A nanobody against a Micrococcales transcriptional regulator

The surface covered by the nanobody spanned helices and neighbouring strands of a transcriptional regulator from Micrococcales, and it mixed charged and polar side chains with nonpolar ones. Nothing was tested in an assay; all structures and effects on binding were model predictions.

Target sequence: MAHPRHDLDPALMTPVRLSLLAALAEDQELDFATLRDLIEADDSVVSKGIAHLENLGYVKVTKGYAGARPRTWVTSTVKGRRALERHMNALRAIIGAVDTADYTHTHARRPD

Starting nanobody sequence: EVQLVESGGGLVQAGGSLRLSCVASGIDVEDAAIAWYRQPPGNERDWVATIFPEHEYYADSVKGRFTVSRDNAKNTLYLQMNSLEPEDTATYYCWDEARDIWGQGTLVTVSS

Predicted structure:
């Protein structure tokens, strides 16, 4: 069995891109202003992260409305949500690879 | 602090062309979501166009006649207005979507 690190998504190895896709997977659709505030980053960091994720097909940028004004909306795609899930599973499996020599151990302990 | 300053308005004959400029400071236009709005005399502000990295959006009333663009070196947005009609007479504003900041506006008058 190949080591689970090989299943990590390089695009999601940065805090910003991971945070952007995670926010959009939870809410599915957020406008640019909300994403900036949520990520606590400036226009450059957020817009470049969005562009990178869009080039991968993980998000789409569309024109929509918030009240009376058109806004720039970002939505997660099925591909993006699946990519996030696969990345998170790889991270969990990396932690489980630390336990690989003890494959018969009981299921994970519960932290308090 | 973010500031937006419009210029290039004036009097033009119907069928003519005009290019508006919006010079930004405090943000990089390359990375921002910035829109053009217009306010006809005695009316509400109407959305005209939005530029965002790799995306341009236009109101139906201006599609095919107006083009939004930017010059990142000058930190300036442009609105190229072609085939102008008397109905295009308005004060034109640029607007920073994320911060809800407006410029002072530039008046365009289209004579019949």
């Amino acid at each position: 069995m190949a080591h689970p690190r090989h299943d990590l998504d390089p695009a999601l190895m940065t805090p910003v891109r991971l945070s952007l896709l995670a926010a959009l997977a939870e809410d599915q659709e957020l406008d640019f202003a909300t994403l900036r505030d949520l990520i606590e980053a400036d226009d450059s960091v957020v817009s470049k992260g969005i562009a990178h994720l869009e080039n991968l097909g993980y998000v789409k940028v569309t024109k929509g409305y918030a009240g009376a004004r058109p806004r720039t909306w970002v939505t997660s795609t099925v591909k993006g949500r699946r990519a996030l899930e696969r990345h998170m599973n790889a991270l969990r499996a990396i932690i489980g690879a630390v336990d690989t020599a003890d494959y018969t151990h009981t299921h994970a302990r519960r932290p308090d | 602090e973010v500031q937006l300053v419009e210029s290039g308005g004036g009097l033009v004959q119907a069928g003519g062309s005009l290019r508006l400029s919006c010079v930004a400071s405090g943000i990089d236009v390359e990375d921002a979501a910035i829109a053009w709005y217009r306010q006809p005399p005695g009316n509400e502000r109407d959305w005209v166009a939005t530029i965002f990295p790799e995306h341009e959006y236009y109101a139906d009333s201006v599609k095919g006649r107006f083009t939004v663009s930017r010059d990142n070196a000058k930190n300036t947005l442009y609105l190229q207005m072609n085939s102008l009609e008397p109905e295009d007479t308005a004060t034109y504003y640029c607007w920073d979507e994320a911060r809800d900041i407006w410029g002072q506006g530039t008046l365009v008058t289209v004579s019949s």

Residues were numbered sequentially along each chain, without an antibody numbering scheme. Every swap was made in the nanobody, and each variant was compared with the reference, the best design up to that point.

Round 1 changed Tyr57 to His in CDR2 and Asp100 to Tyr in CDR3. Tyr57 had hydrogen bonded to the backbone of target Val61 and lain against Thr62 and Lys63, while Asp100 had formed a salt bridge with target Arg69. Predicted affinity fell sharply, and no reliable complex emerged. Either the smaller ring or the lost charge could have been responsible.

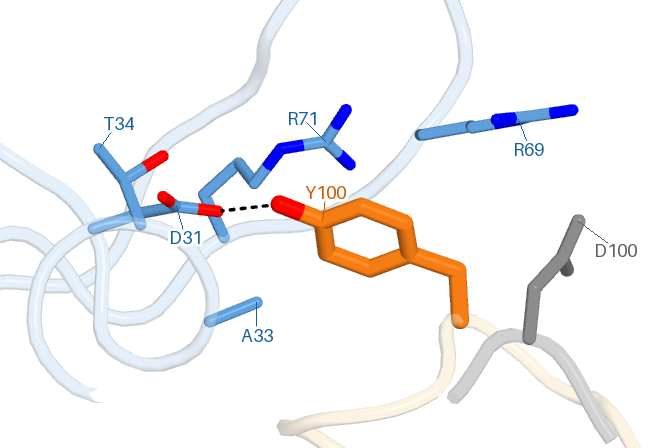
Asp100 to Tyr near target Arg69 and Arg71, with the old side chain gray, the new one orange and target residues blue. Dashes in these pictures mark polar contacts in a single prediction; only those that persist from model to model count as bonds in the text.

Round 2 combined Phe52 to Trp in CDR2 with Glu97 to Asp and Ala98 to Lys in CDR3. Phe52 had sat among target Phe32, Ser47, Ile50, Val61 and Thr72. Glu97 had hydrogen bonded to target Arg71 and Thr72, and Ala98 had rested on target Phe32, Ala33 and Arg36. The set was predicted to be severely damaging, leaving no credible binding position. Crowding at 52 or 98 and a shorter reach at 97 were all plausible causes.

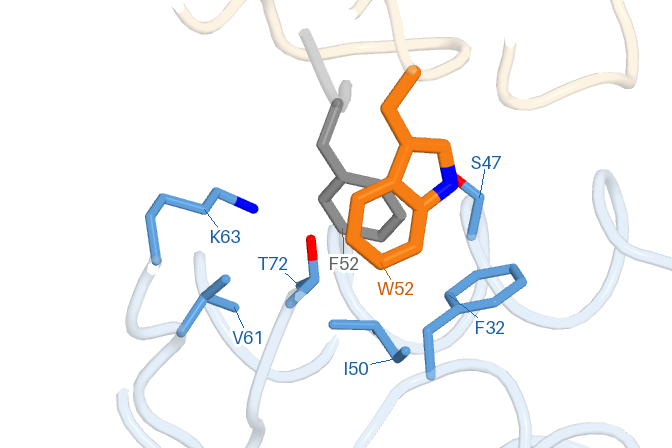
Phe52 to Trp among target Phe32, Ser47, Ile50, Val61 and Thr72.

In round 3, the swaps were Ala33 to Gln in CDR1 and Glu54 to Ile in CDR2. The alanine had touched target Phe32, and the glutamate had lain near the target's own, like-charged Glu54. A large fall in affinity was predicted, and the nanobody could not be placed with confidence. Removing a repulsion would normally help, so the long, polar glutamine was a suspect, although it was not tested alone.

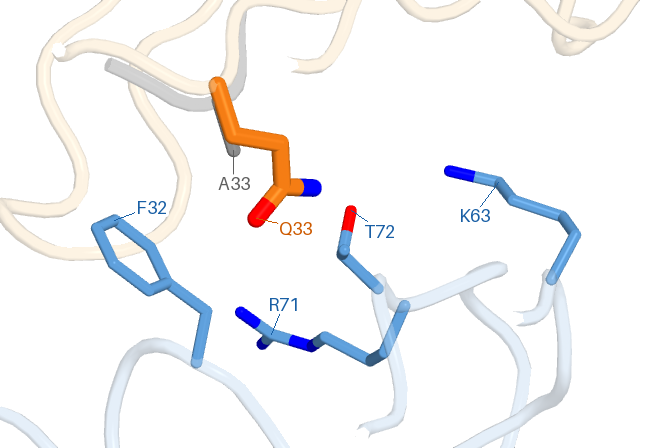
Ala33 to Gln near target Phe32 and Thr72, with the variant overlaid on the earlier pose.

Round 4 changed only Ala98 to Leu, where the methyl group had met target Phe32, Ala33 and Arg36. This was predicted to be very harmful. No dependable complex formed, suggesting that the helical surface left too little room for leucine.

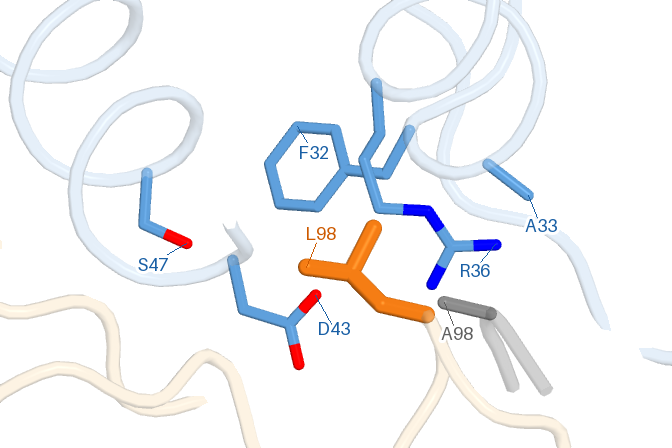
Ala98 to Leu beside target Phe32, Ala33 and Arg36.

Round 5 paired Phe52 to Leu with Pro53 to Ile in CDR2. The phenylalanine had occupied the patch around target Phe32, Ile50 and Val61, while the proline had only grazed target Ser47. Predicted affinity dropped steeply, with no trustworthy pose. Lost aromatic packing or a changed loop shape may have contributed.

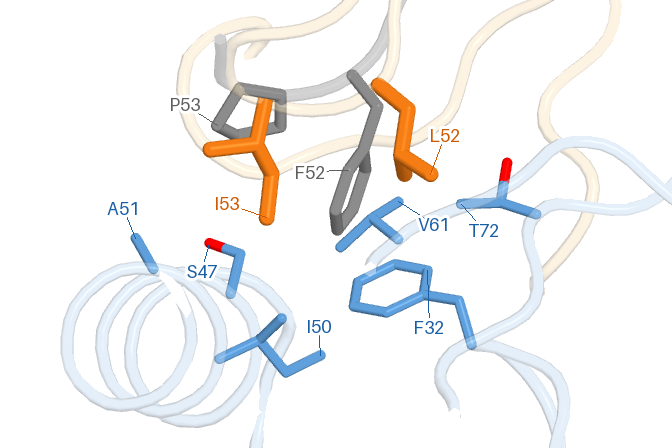
Phe52 to Leu and Pro53 to Ile near target Phe32, Ser47 and Ile50, overlaid on the earlier pose.

Round 6 changed Tyr57 to Trp, at the residue lying along target Val61, Thr62 and Lys63. Predicted affinity rose greatly, and the variant became the reference. Tryptophan gave up the backbone hydrogen bond but packed against target Val61, Thr62, Lys63 and Thr72. Broader coverage of the strands probably outweighed the lost bond.

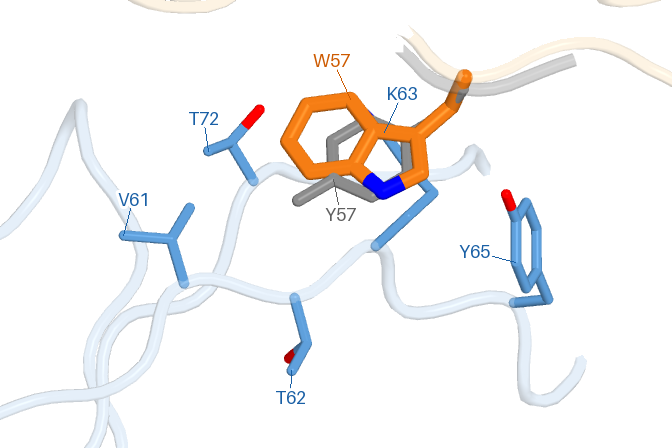
Tyr57 to Trp over target Val61, Thr62, Lys63 and Thr72.

Round 7 brought Ile34 to Leu in CDR1 and Pro53 to Leu in CDR2. Ile34 had made no consistent target contact, and Pro53 had just brushed target Ser47. The pair was predicted to be advantageous and was carried forward. Leu53 settled against target Ser47, Ile50 and Ala51, and nanobody Asp31 gained a salt bridge with target Lys48. Better nonpolar packing on the helix was the likeliest reason, though Leu34, still without a steady contact, could have acted indirectly.

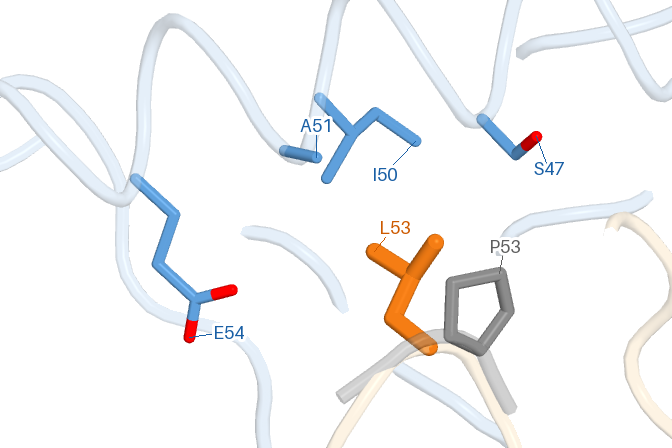
Pro53 to Leu beside target Ser47, Ile50 and Ala51.

Round 8 altered CDR3 with Glu97 to Tyr, Ala98 to Ser and Asp100 to Gly. Glu97 had paired with target Lys63 besides bonding to Arg71 and Thr72, Ala98 had lain by target Phe32, and Asp100 had paired with target Arg69. Together the swaps were predicted to be highly damaging, and no convincing complex remained. Stripping the acids from a loop that faced basic residues was a likely cause.

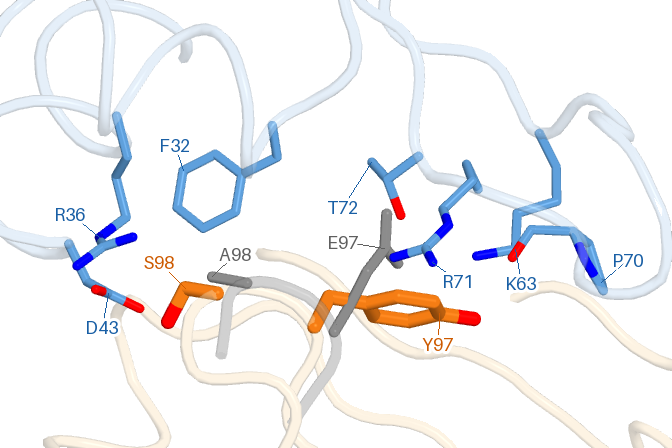
Glu97 to Tyr and Ala98 to Ser near target Phe32, Lys63, Arg71 and Thr72, overlaid on the earlier pose.

Round 9 comprised Leu53 to Lys, Trp57 to Tyr and Glu97 to Gln. These residues had respectively covered the target helix at Ile50, covered its strands around Val61, and engaged its Lys63, Arg71 and Thr72. Predicted affinity fell a long way. The nanobody adopted a different pose, with Lys53 at target Glu29, Tyr57 at target Ala66, Arg71 and Trp73, and Gln97 at target Gly64 and Tyr65. Weakening several anchors at once may have released it from its original position.

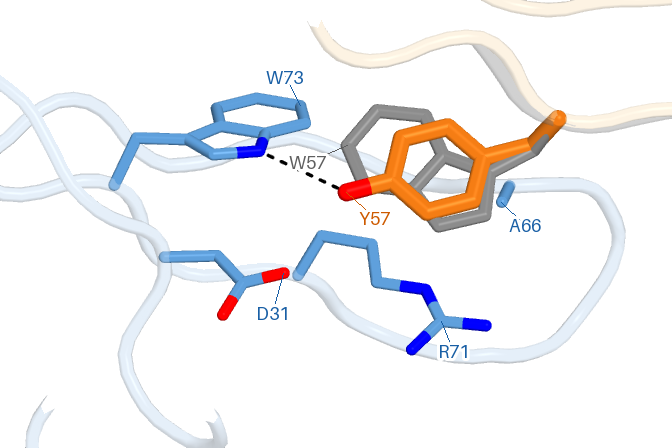
Trp57 to Tyr near target Ala66, Arg71 and Trp73, with the old binder overlaid on the new pose.

Round 10 changed His55 to Arg in CDR2. The histidine had hydrogen bonded to target Glu54 and packed against it and Val61. The swap was predicted to be harmful. Arginine formed a salt bridge with target Glu54 and still touched Val61, but no longer packed on the glutamate. The compact ring perhaps fitted better than a flexible charged chain.

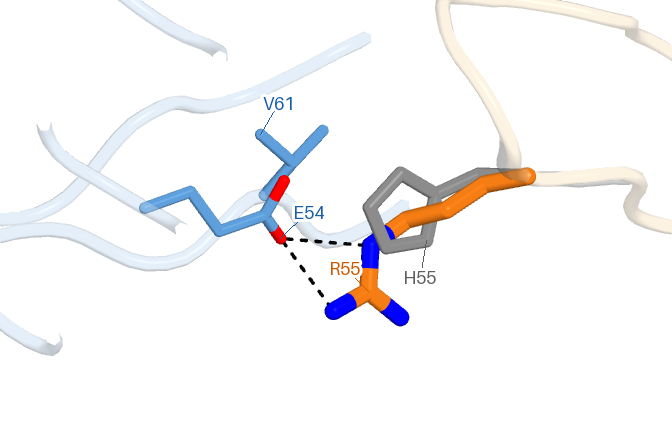
His55 to Arg beside target Glu54 and Val61.

Round 11 made the single swap Phe52 to Leu, where the ring had contacted target Phe32, Ser47, Val61 and Thr72. Predicted affinity fell. Leucine reached only Phe32 and Thr72, and the salt bridge from nanobody Asp31 to target Lys48 disappeared. The smaller side chain apparently could not span the gap between helix and strand.

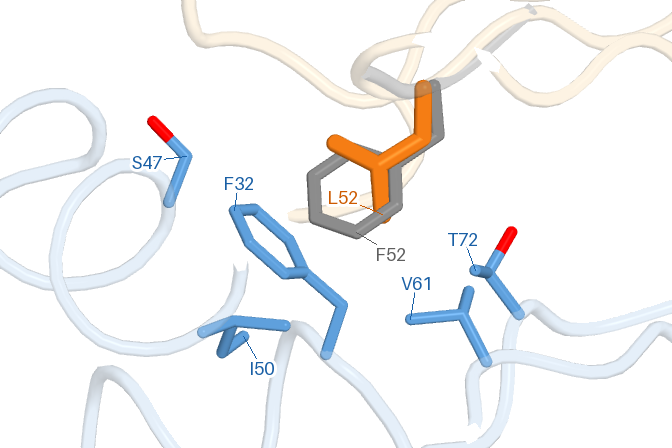
Phe52 to Leu among target Phe32, Ser47, Val61 and Thr72.

In round 12, the swap was Ala98 to Ile, again facing target Phe32, Ala33 and Arg36. A fall in affinity was predicted. Isoleucine kept Phe32 and Arg36 but lost Ala33, while nanobody Asp31 and Phe52 parted from target Asp43 and Ser47, respectively. The added bulk seemed to prop the surfaces apart.

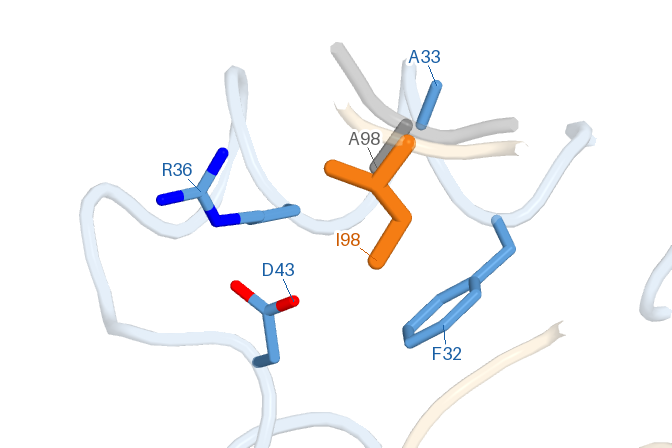
Ala98 to Ile beside target Phe32, Ala33 and Arg36.

Round 13 changed Thr50 to Leu in CDR2, replacing a hydrogen bond partner of target Lys63. This was predicted to be tolerated, with essentially no change, and the reference was retained. Leucine only skimmed target Lys63, Arg71 and Thr72. Nanobody Glu97 lost its salt bridge to Lys63, and framework Trp102 left target Arg69, so these contacts appeared dispensable.

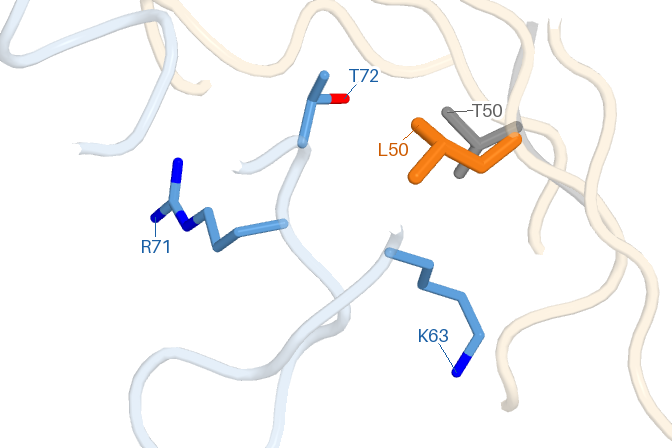
Thr50 to Leu near target Lys63, Arg71 and Thr72.

Round 14 combined Ala33 to Val, Glu56 to Leu and Arg99 to Tyr. Ala33 had touched target Phe32, and Glu56 in CDR2 had lacked a stable contact. Arg99 in CDR3 had paired with target Asp43 while lying near the like-charged Arg36. The combination was predicted to be helpful and became the reference. Val33 reached target Thr72 as well as Phe32, Leu56 remained uninvolved, and Tyr99 packed against and hydrogen bonded to both Arg36 and Asp43. Nanobody Asp31 shifted toward target Ser47, and Thr50 lost its bond to target Lys63. A neutral ring plausibly suited the oppositely charged pair better than arginine, but no swap could be credited individually.

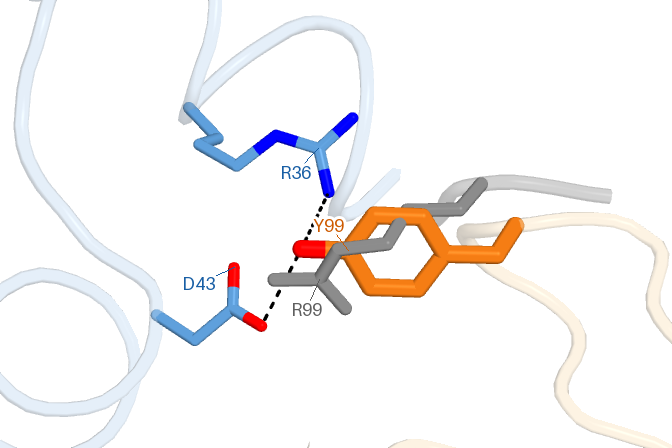
Arg99 to Tyr beside target Arg36 and Asp43.

Round 15 introduced Thr50 to Tyr, Leu53 to Phe and Ala98 to Glu. Leu53 had packed on target Ser47, Ile50 and Ala51, while Thr50 lightly touched target Thr72 and Ala98 lightly touched target Phe32, Ala33 and Arg36. Predicted affinity plunged, and the model found no reliable arrangement. Each replacement was larger, so crowding was a reasonable explanation.

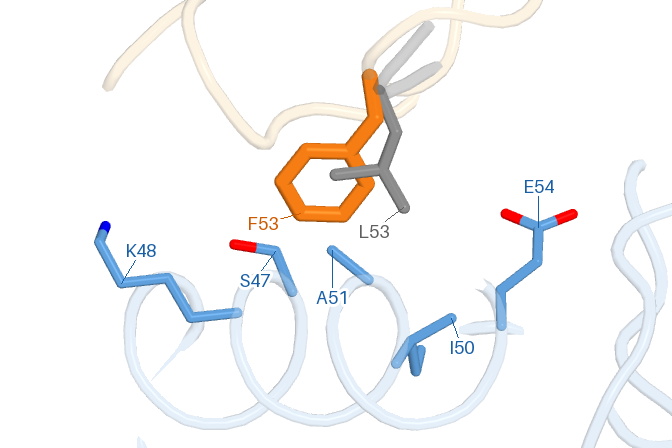
Leu53 to Phe near target Ser47, Ile50 and Ala51, overlaid on the earlier pose.

Round 16 consisted of Leu53 to His, Trp95 to Tyr and Ala98 to Gln. Leu53 had lain on the target helix at Ile50, Trp95 in CDR3 on target Arg69, and Ala98 beside target Phe32. The result was predicted to be strongly damaging. His53 retained only target Ala51, and framework Tyr37 left target Arg69. Tyr95 hydrogen bonded to target Arg69 and Arg71, and Gln98 to target Arg36 and Ser47, but these bonds apparently did not repay the lost packing.

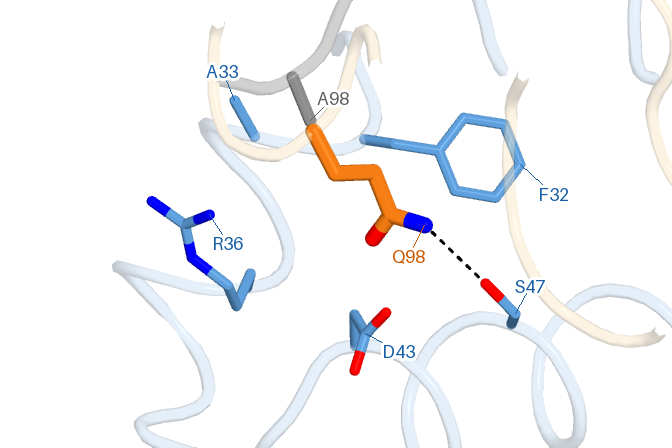
Ala98 to Gln among target Phe32, Arg36, Asp43 and Ser47.

Round 17 changed Glu97 to Leu. The glutamate had formed a salt bridge with target Arg71 and hydrogen bonds to the backbone and side chain of target Thr72. Predicted affinity fell drastically, with no credible complex. Leucine could supply none of these polar interactions, which probably anchored CDR3.

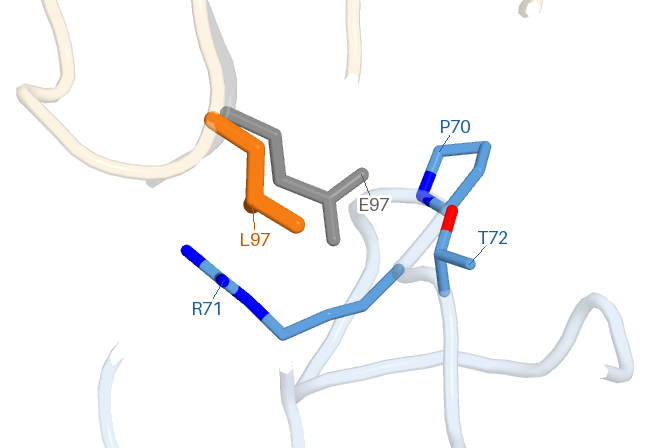
Glu97 to Leu near target Pro70, Arg71 and Thr72, overlaid on the earlier pose.

The best design overall came from round 14, carrying Ala33 to Val, Ile34 to Leu, Pro53 to Leu, Glu56 to Leu, Tyr57 to Trp and Arg99 to Tyr. Its predicted affinity rose far above that of the starting nanobody, and its interface was modelled with confidence.

Final nanobody sequence: EVQLVESGGGLVQAGGSLRLSCVASGIDVEDAVLAWYRQPPGNERDWVATIFLEHLWYADSVKGRFTVSRDNAKNTLYLQMNSLEPEDTATYYCWDEAYDIWGQGTLVTVSS

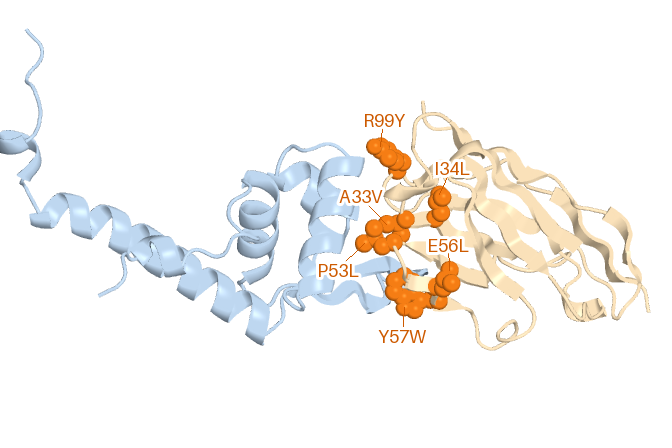
The final complex, with the target pale blue, the nanobody pale orange and side chains that differ from the start as orange spheres.

The predictions favored a CDR2 that packed broadly on this target: Trp57 across the strands at Val61 to Lys63, Phe52 between the target's Phe32, Ile50 and Val61, and His55 against its Glu54. In CDR3 they favored the acid Glu97 facing target Arg71 and Thr72, and a small Ala98 beside target Phe32. Each of these preferences was supported by a single swap. Leu53 on the helix, Val33 by target Phe32 and Tyr99 across target Arg36 and Asp43 were favored only within combinations. Nanobody Asp31 and Asp100 complemented target Lys48 and Arg69, though neither was tested alone. The changes to avoid, by these predictions, were bulk at 98, loss of the glutamate at 97, a smaller side chain at 52, and trading close packing for extra hydrogen bonds or salt bridges.